A glycine sits in a short loop between a helix and a strand of the target, a bacterial helix-turn-helix transcriptional regulator. With no side chain, it leaves its backbone open to an approaching binder, here a nanobody. All structures and binding outcomes below were computed, and none was measured.

Target sequence: MNTKILRDLFIGFIRIHILFHANQESVFGSALMIELARHGYNVGPGTLYPILHGLEKDGLLLSKTRVVNGKRRRCYEITGYGKDLLDKARQQAKELIEEIDEENRNVNEKEY

Starting nanobody: EVQLVESGGGLVQAGGSLRLSCVASGIPVDLLYLAWYRQPPGNERDWVATIFGDKKHYADSVKGRFTVSRDNAKNTLYLQMNSLEPEDTATYYCWDEMRKIWGQGTLVTVSS

Numbering runs sequentially along each chain rather than following an antibody scheme. The glycine, G59, belonged to a site that also included the target's helical E56, K57 and D58, strand residues L62, K64 and E77, loop residue T79, and a helix bearing G80, Y81, D84 and K88. Each variant was built on the best design so far, the incumbent, and compared with it.

## Variant 1: Y33F+F52H+E97K

Our model estimated that Y33F+F52H+E97K greatly diminished binding. In the starting design, CDR1's Y33 lay against the target's G59, L62 and T79, CDR2's F52 only grazed the target, and CDR3's E97 hydrogen-bonded to the target's G80 backbone. The variant could not be placed reliably. The charge reversal at 97 was a plausible cause, though it was not isolated.

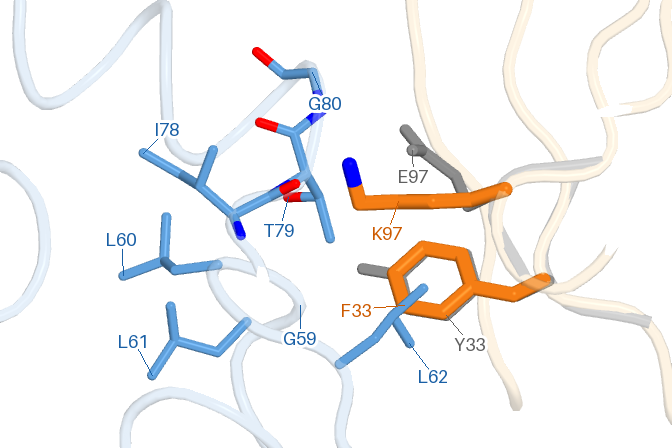
E97K and Y33F laid onto the earlier pose near the target's G59, L62, T79 and G80, with old side chains gray, new ones orange and target residues blue. Throughout, dashed lines are the polar contacts of just the one model drawn; the discussion ignores those that don't recur across predictions.

## Variant 2: Y33D

According to the prediction, Y33D made the binder far worse at holding the target. The tyrosine had covered the target's G59, L62 and T79 and hydrogen-bonded to the G59 backbone. With aspartate, no dependable binding position emerged. A short, charged side chain probably could not replace a ring on this uncharged patch.

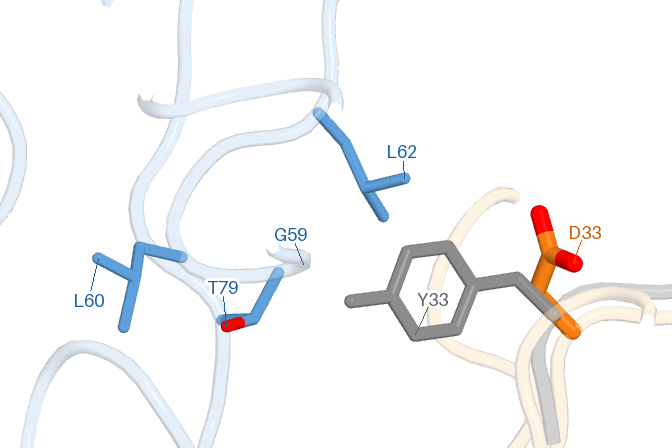
Y33D beside the target's G59, L62 and T79.

## Variant 3: F52Y+H57E

For this binder, F52Y+H57E was predicted to hinder binding severely. CDR2's H57 had rested against the target's Y81 and hydrogen-bonded to it and to the D58 backbone. The new complex was too uncertain to read, but glutamate would remove that ring and bring negative charge near the target's D58.

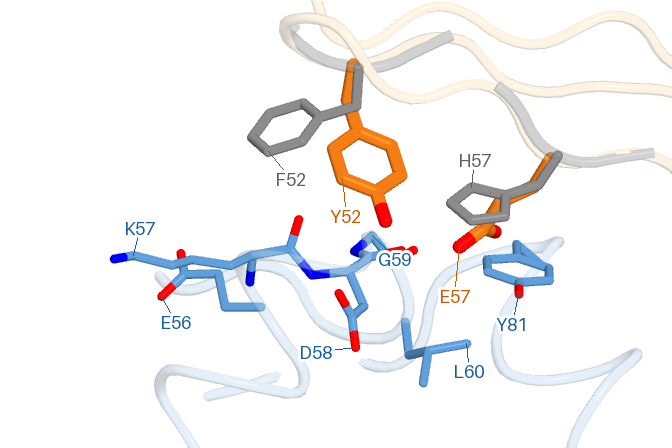
F52Y and H57E laid onto the earlier pose near the target's K57, D58, G59 and Y81.

## Variant 4: E97P

Our model estimated that E97P sharply diminished binding. Besides bonding to the target's G80, E97 had leaned on L62 and T79, and the variant had no trustworthy placement. Proline cannot offer that side-chain hydrogen bond, and it may also have distorted CDR3.

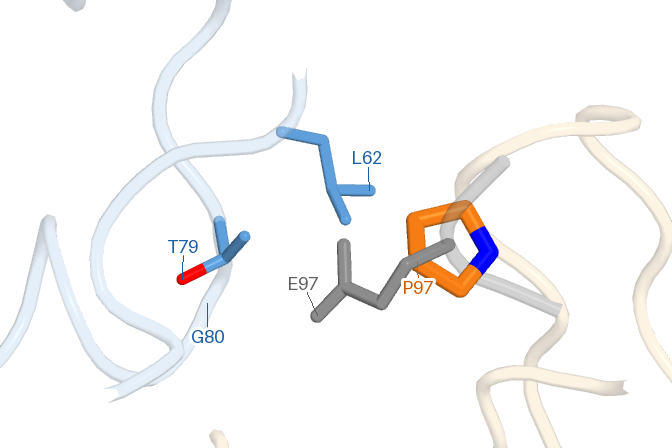
E97P laid onto the earlier pose beside the target's L62, T79 and G80.

## Variant 5: Y33R+F52G+H57F

According to the prediction, Y33R+F52G+H57F left the binder much worse at holding the target. It put a charge over the target's G59, L62 and T79, removed the side chain at binder position 52, and left a ring at 57 unable to hydrogen-bond as histidine had to the target's Y81. With no reliable complex, these effects could not be separated.

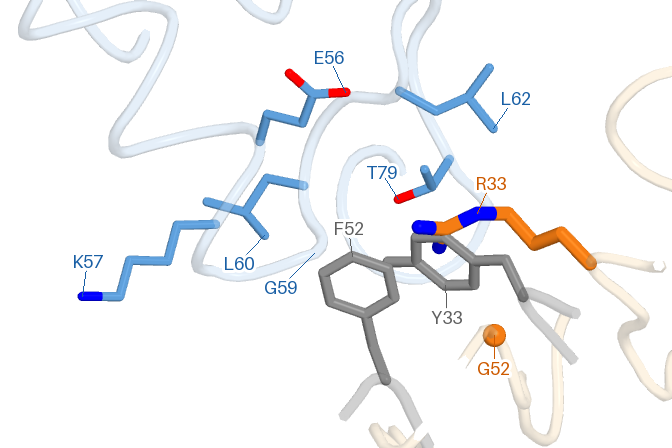
Y33R and F52G near the target's E56, K57, G59, L62 and T79.

## Variant 6: Y33F+F52Y

For this binder, Y33F+F52Y was predicted to help binding, and the variant became the incumbent. F33 stayed against the target's G59 and T79, giving up the hydrogen bond and the L62 contact. Y52 settled onto the target's G59, whereas phenylalanine had only brushed E56 and K57. Fuller coverage of the glycine may explain the gain, though neither change was tested alone. Both had appeared in earlier losing variants, which pointed suspicion at their companions there.

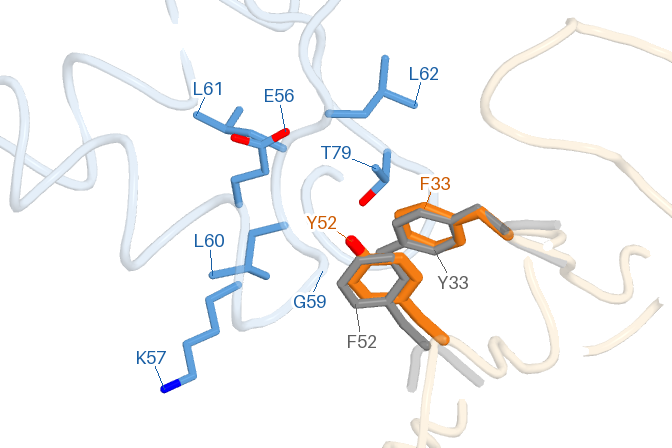
Y33F and F52Y around the target's G59, with E56, K57, L62 and T79 nearby.

## Variant 7: Y52M+H57A+K100R

Our model estimated that Y52M+H57A+K100R greatly diminished binding. In the incumbent, Y52 met the target's G59, H57 met its Y81, and CDR3's K100 formed a salt bridge with its E77. The variant found no convincing position. Arginine kept the charge, so alanine's inability to reach the target's Y81 seemed a likelier, though unproven, cause.

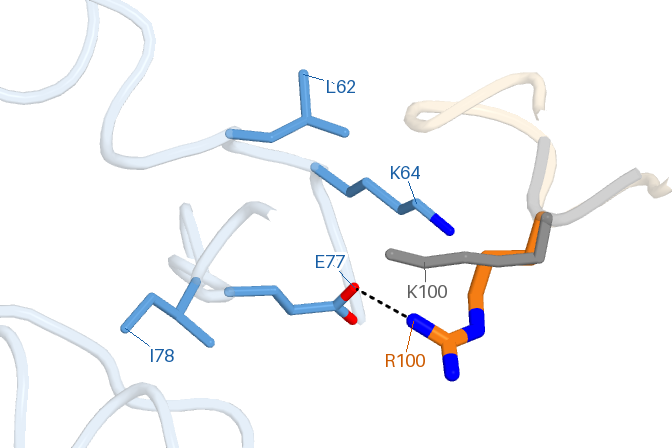
K100R near the target's L62, K64 and E77.

## Variant 8: Y52K+K56L+M98Y

According to the prediction, Y52K+K56L+M98Y made the binder better at holding the target, and all three changes were carried forward. K52 traded contact with the target's G59 for a hydrogen bond to the E56 backbone. Binder position 56 had no lasting contact before or after. In CDR3, Y98 lay along the target's L62 and K64 and kept the backbone hydrogen bond to K64, as methionine had. A broad ring may suit those largely nonpolar side chains, but the credit could not be divided.

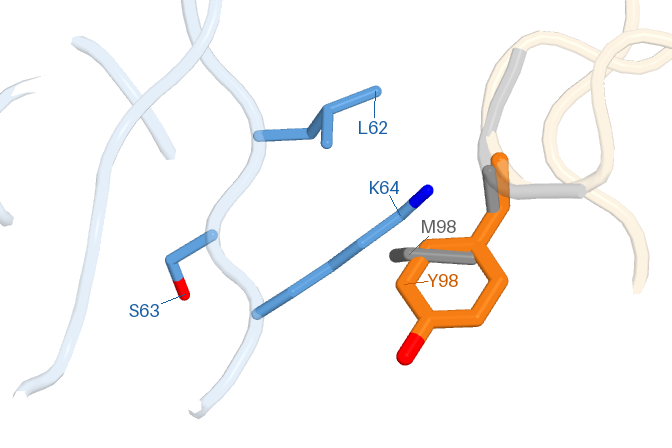
M98Y against the target's L62, S63 and K64.

## Variant 9: Y98F+K100F

For this binder, Y98F+K100F was predicted to hinder binding severely, leaving the complex unresolved. F98 retained a ring that could in principle cover the target's L62 and K64, but F100 could not pair with its E77. The missing salt bridge was the more obvious explanation, although the lost hydroxyl may also have mattered.

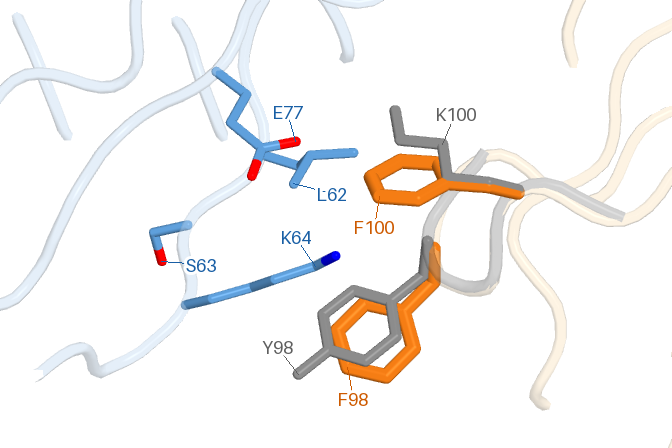
K100F and Y98F laid onto the earlier pose near the target's L62, K64 and E77.

## Variant 10: E97N+Y98A+K100R

Our model estimated that E97N+Y98A+K100R sharply diminished binding. These changes neutralized the side chain bonded to the target's G80, stripped the ring from its L62 and K64, and reshaped the partner of its E77. No credible placement remained to show which mattered most.

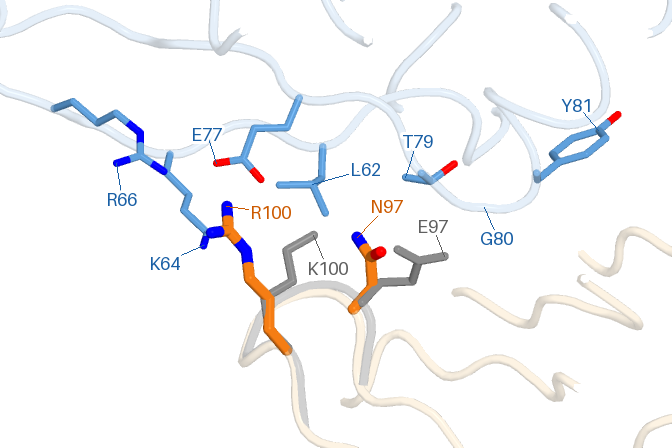
K100R and E97N laid onto the earlier pose near the target's E77, T79 and G80.

## Variant 11: F33M+Y98F+K100T

According to the prediction, F33M+Y98F+K100T made the binder far worse at holding the target. F33, which in this incumbent touched the target's L62 as well as G59 and T79, became a flexible chain. Y98 lost its hydroxyl, and threonine at 100 could form no salt bridge with the target's E77. Any of these might have contributed, as the new contacts could not be established.

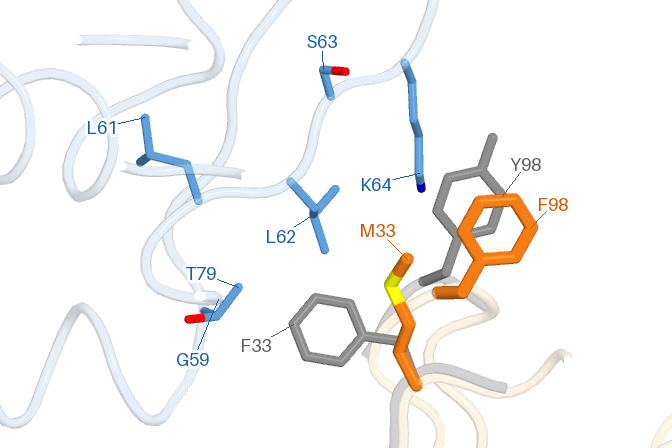
Y98F and F33M laid onto the earlier pose near the target's G59, L62, K64 and T79.

## Variant 12: K52H+Y98D+K100Y

For this binder, K52H+Y98D+K100Y was predicted to hinder binding greatly, and no firm arrangement emerged. The lysines had engaged the target's E56 backbone and E77, while Y98 had covered its L62 and K64. Removing positive charges and adding an aspartate probably suited this partly acidic surface poorly.

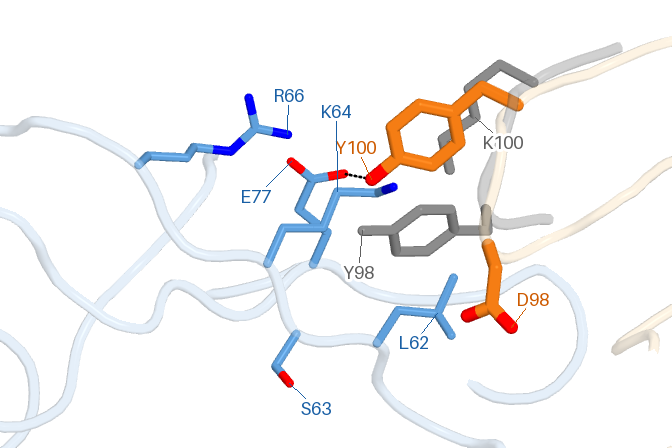
Y98D and K100Y near the target's L62, K64 and E77.

## Variant 13: K52E+Y98R+K100L

Our model estimated that K52E+Y98R+K100L heavily diminished binding. The complex was uncertain, but on the incumbent's geometry, E52 would sit near the target's acidic E56 and R98 near its basic K64, while L100 would leave its E77 unpaired. Like charges may have repelled at both places.

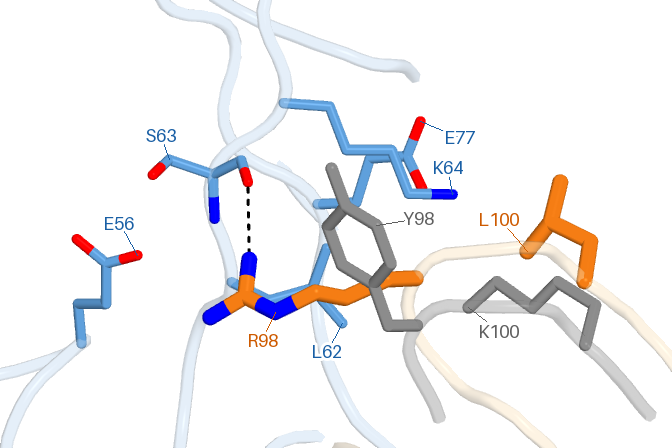
Y98R and K100L with the target's E56, L62, K64 and E77.

## Variant 14: K55L

According to the prediction, K55L made the binder better at holding the target, and this variant took over as incumbent. CDR2's K55 had formed a salt bridge with the target's D58, and leucine rested against that same residue instead. Exposed salt bridges often contribute little because water competes for both charges, so a less flexible, nonpolar contact may have served better. As a lone change, K55L could be credited with the gain.

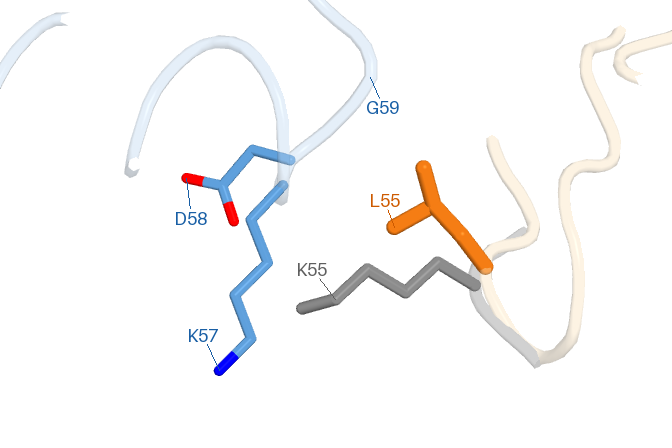
K55L beside the target's K57, D58 and G59.

## Variant 15: E97H

For this binder, E97H was predicted to hinder binding severely. Histidine still touched the target's T79, but the hydrogen bond to the G80 backbone disappeared. The binder's neighboring Y98 also lost its side-chain contact and backbone hydrogen bond with the target's K64. G80 begins a helix, where exposed backbone NH groups welcome a carboxylate, so glutamate probably anchored this stretch of CDR3.

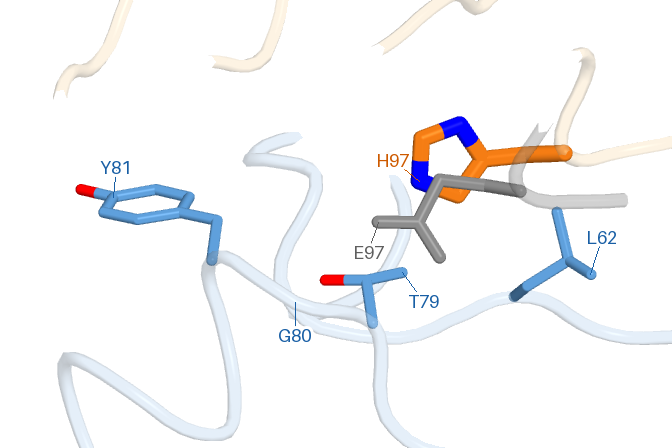
E97H beside the target's L62, T79, G80 and Y81.

## Variant 16: F33Q+K100N

Our model estimated that F33Q+K100N greatly diminished binding. Neutral, polar amides replaced the ring on the target's G59 and T79 and the lysine paired with its E77. The binder could no longer be positioned reliably, perhaps because it had lost both nonpolar coverage and charge pairing.

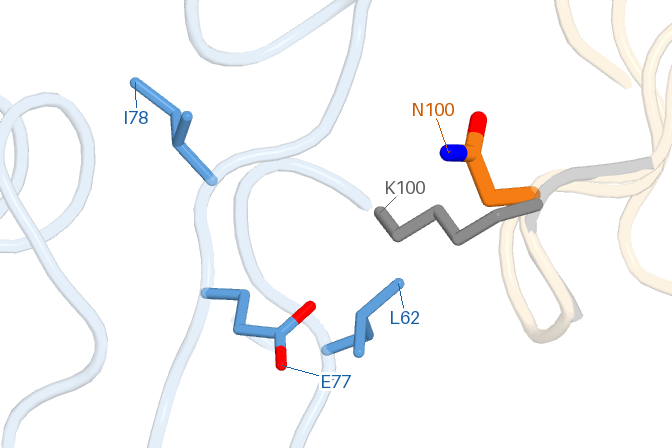
K100N laid onto the earlier pose near the target's L62, E77 and I78.

## Variant 17: F33I+E97D

According to the prediction, F33I+E97D left the binder much worse at holding the target, with no dependable placement. Each change preserved general chemistry but altered shape. Branched isoleucine might not lie flat on the target's G59 and T79, and aspartate, one carbon shorter than glutamate, might not reach its G80.

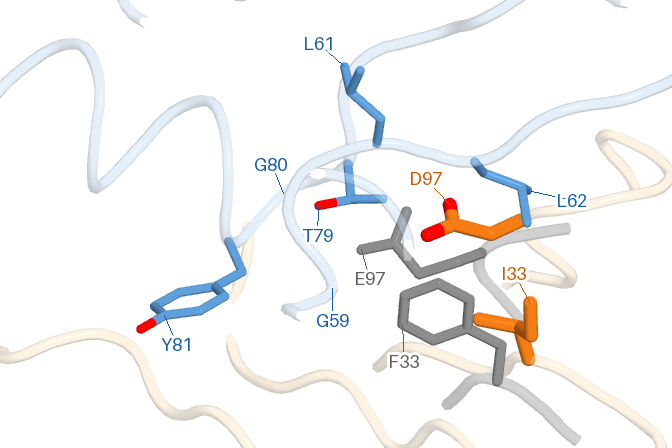
E97D and F33I near the target's G59, L62, T79 and G80.

## The resulting design

Variant 14 was the best overall, carrying Y33F+F52K+K55L+K56L+M98Y relative to the start. It was predicted to bind far better than the starting nanobody, with moderate confidence in the modelled interface.

Final sequence: EVQLVESGGGLVQAGGSLRLSCVASGIPVDLLFLAWYRQPPGNERDWVATIKGDLLHYADSVKGRFTVSRDNAKNTLYLQMNSLEPEDTATYYCWDEYRKIWGQGTLVTVSS

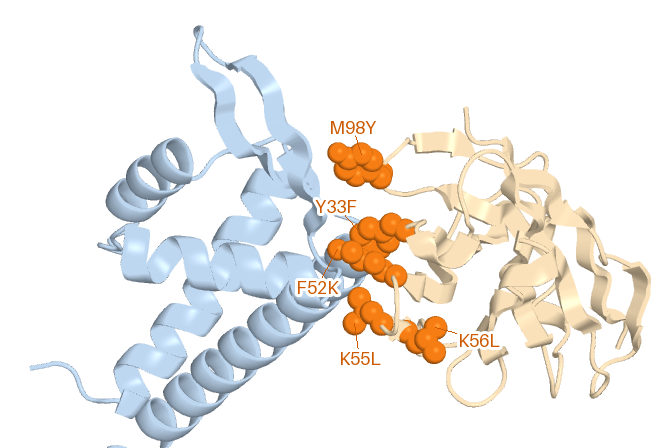
The whole final complex, with the target pale blue, the binder pale orange and side chains that differ from the start as orange spheres.

## What this target wants

The predictions favored an aromatic ring at binder position 33 over the target's G59 and T79, with no need for a hydroxyl, and glutamate at 97 to meet the target's G80 backbone. These requirements had the most direct support, since lone changes at each position were very costly. Leucine at 55 was preferred to lysine against the target's D58.

The predictions also favored histidine at 57 against the target's Y81, tyrosine or the original methionine at 98 along its L62 and K64, and lysine at 100 for its E77, although these positions were only changed in combination. Binder position 52 accepted quite different side chains, and neither it nor 56 made a steady contact in the final model. The framework's W47, against the target's G80, Y81 and D84, and D60, paired with its K88, completed the interface but were never varied.

The predictions argued against charged or non-aromatic side chains at binder position 33, any of the tested replacements for E97, and combinations that gave up H57 or K100.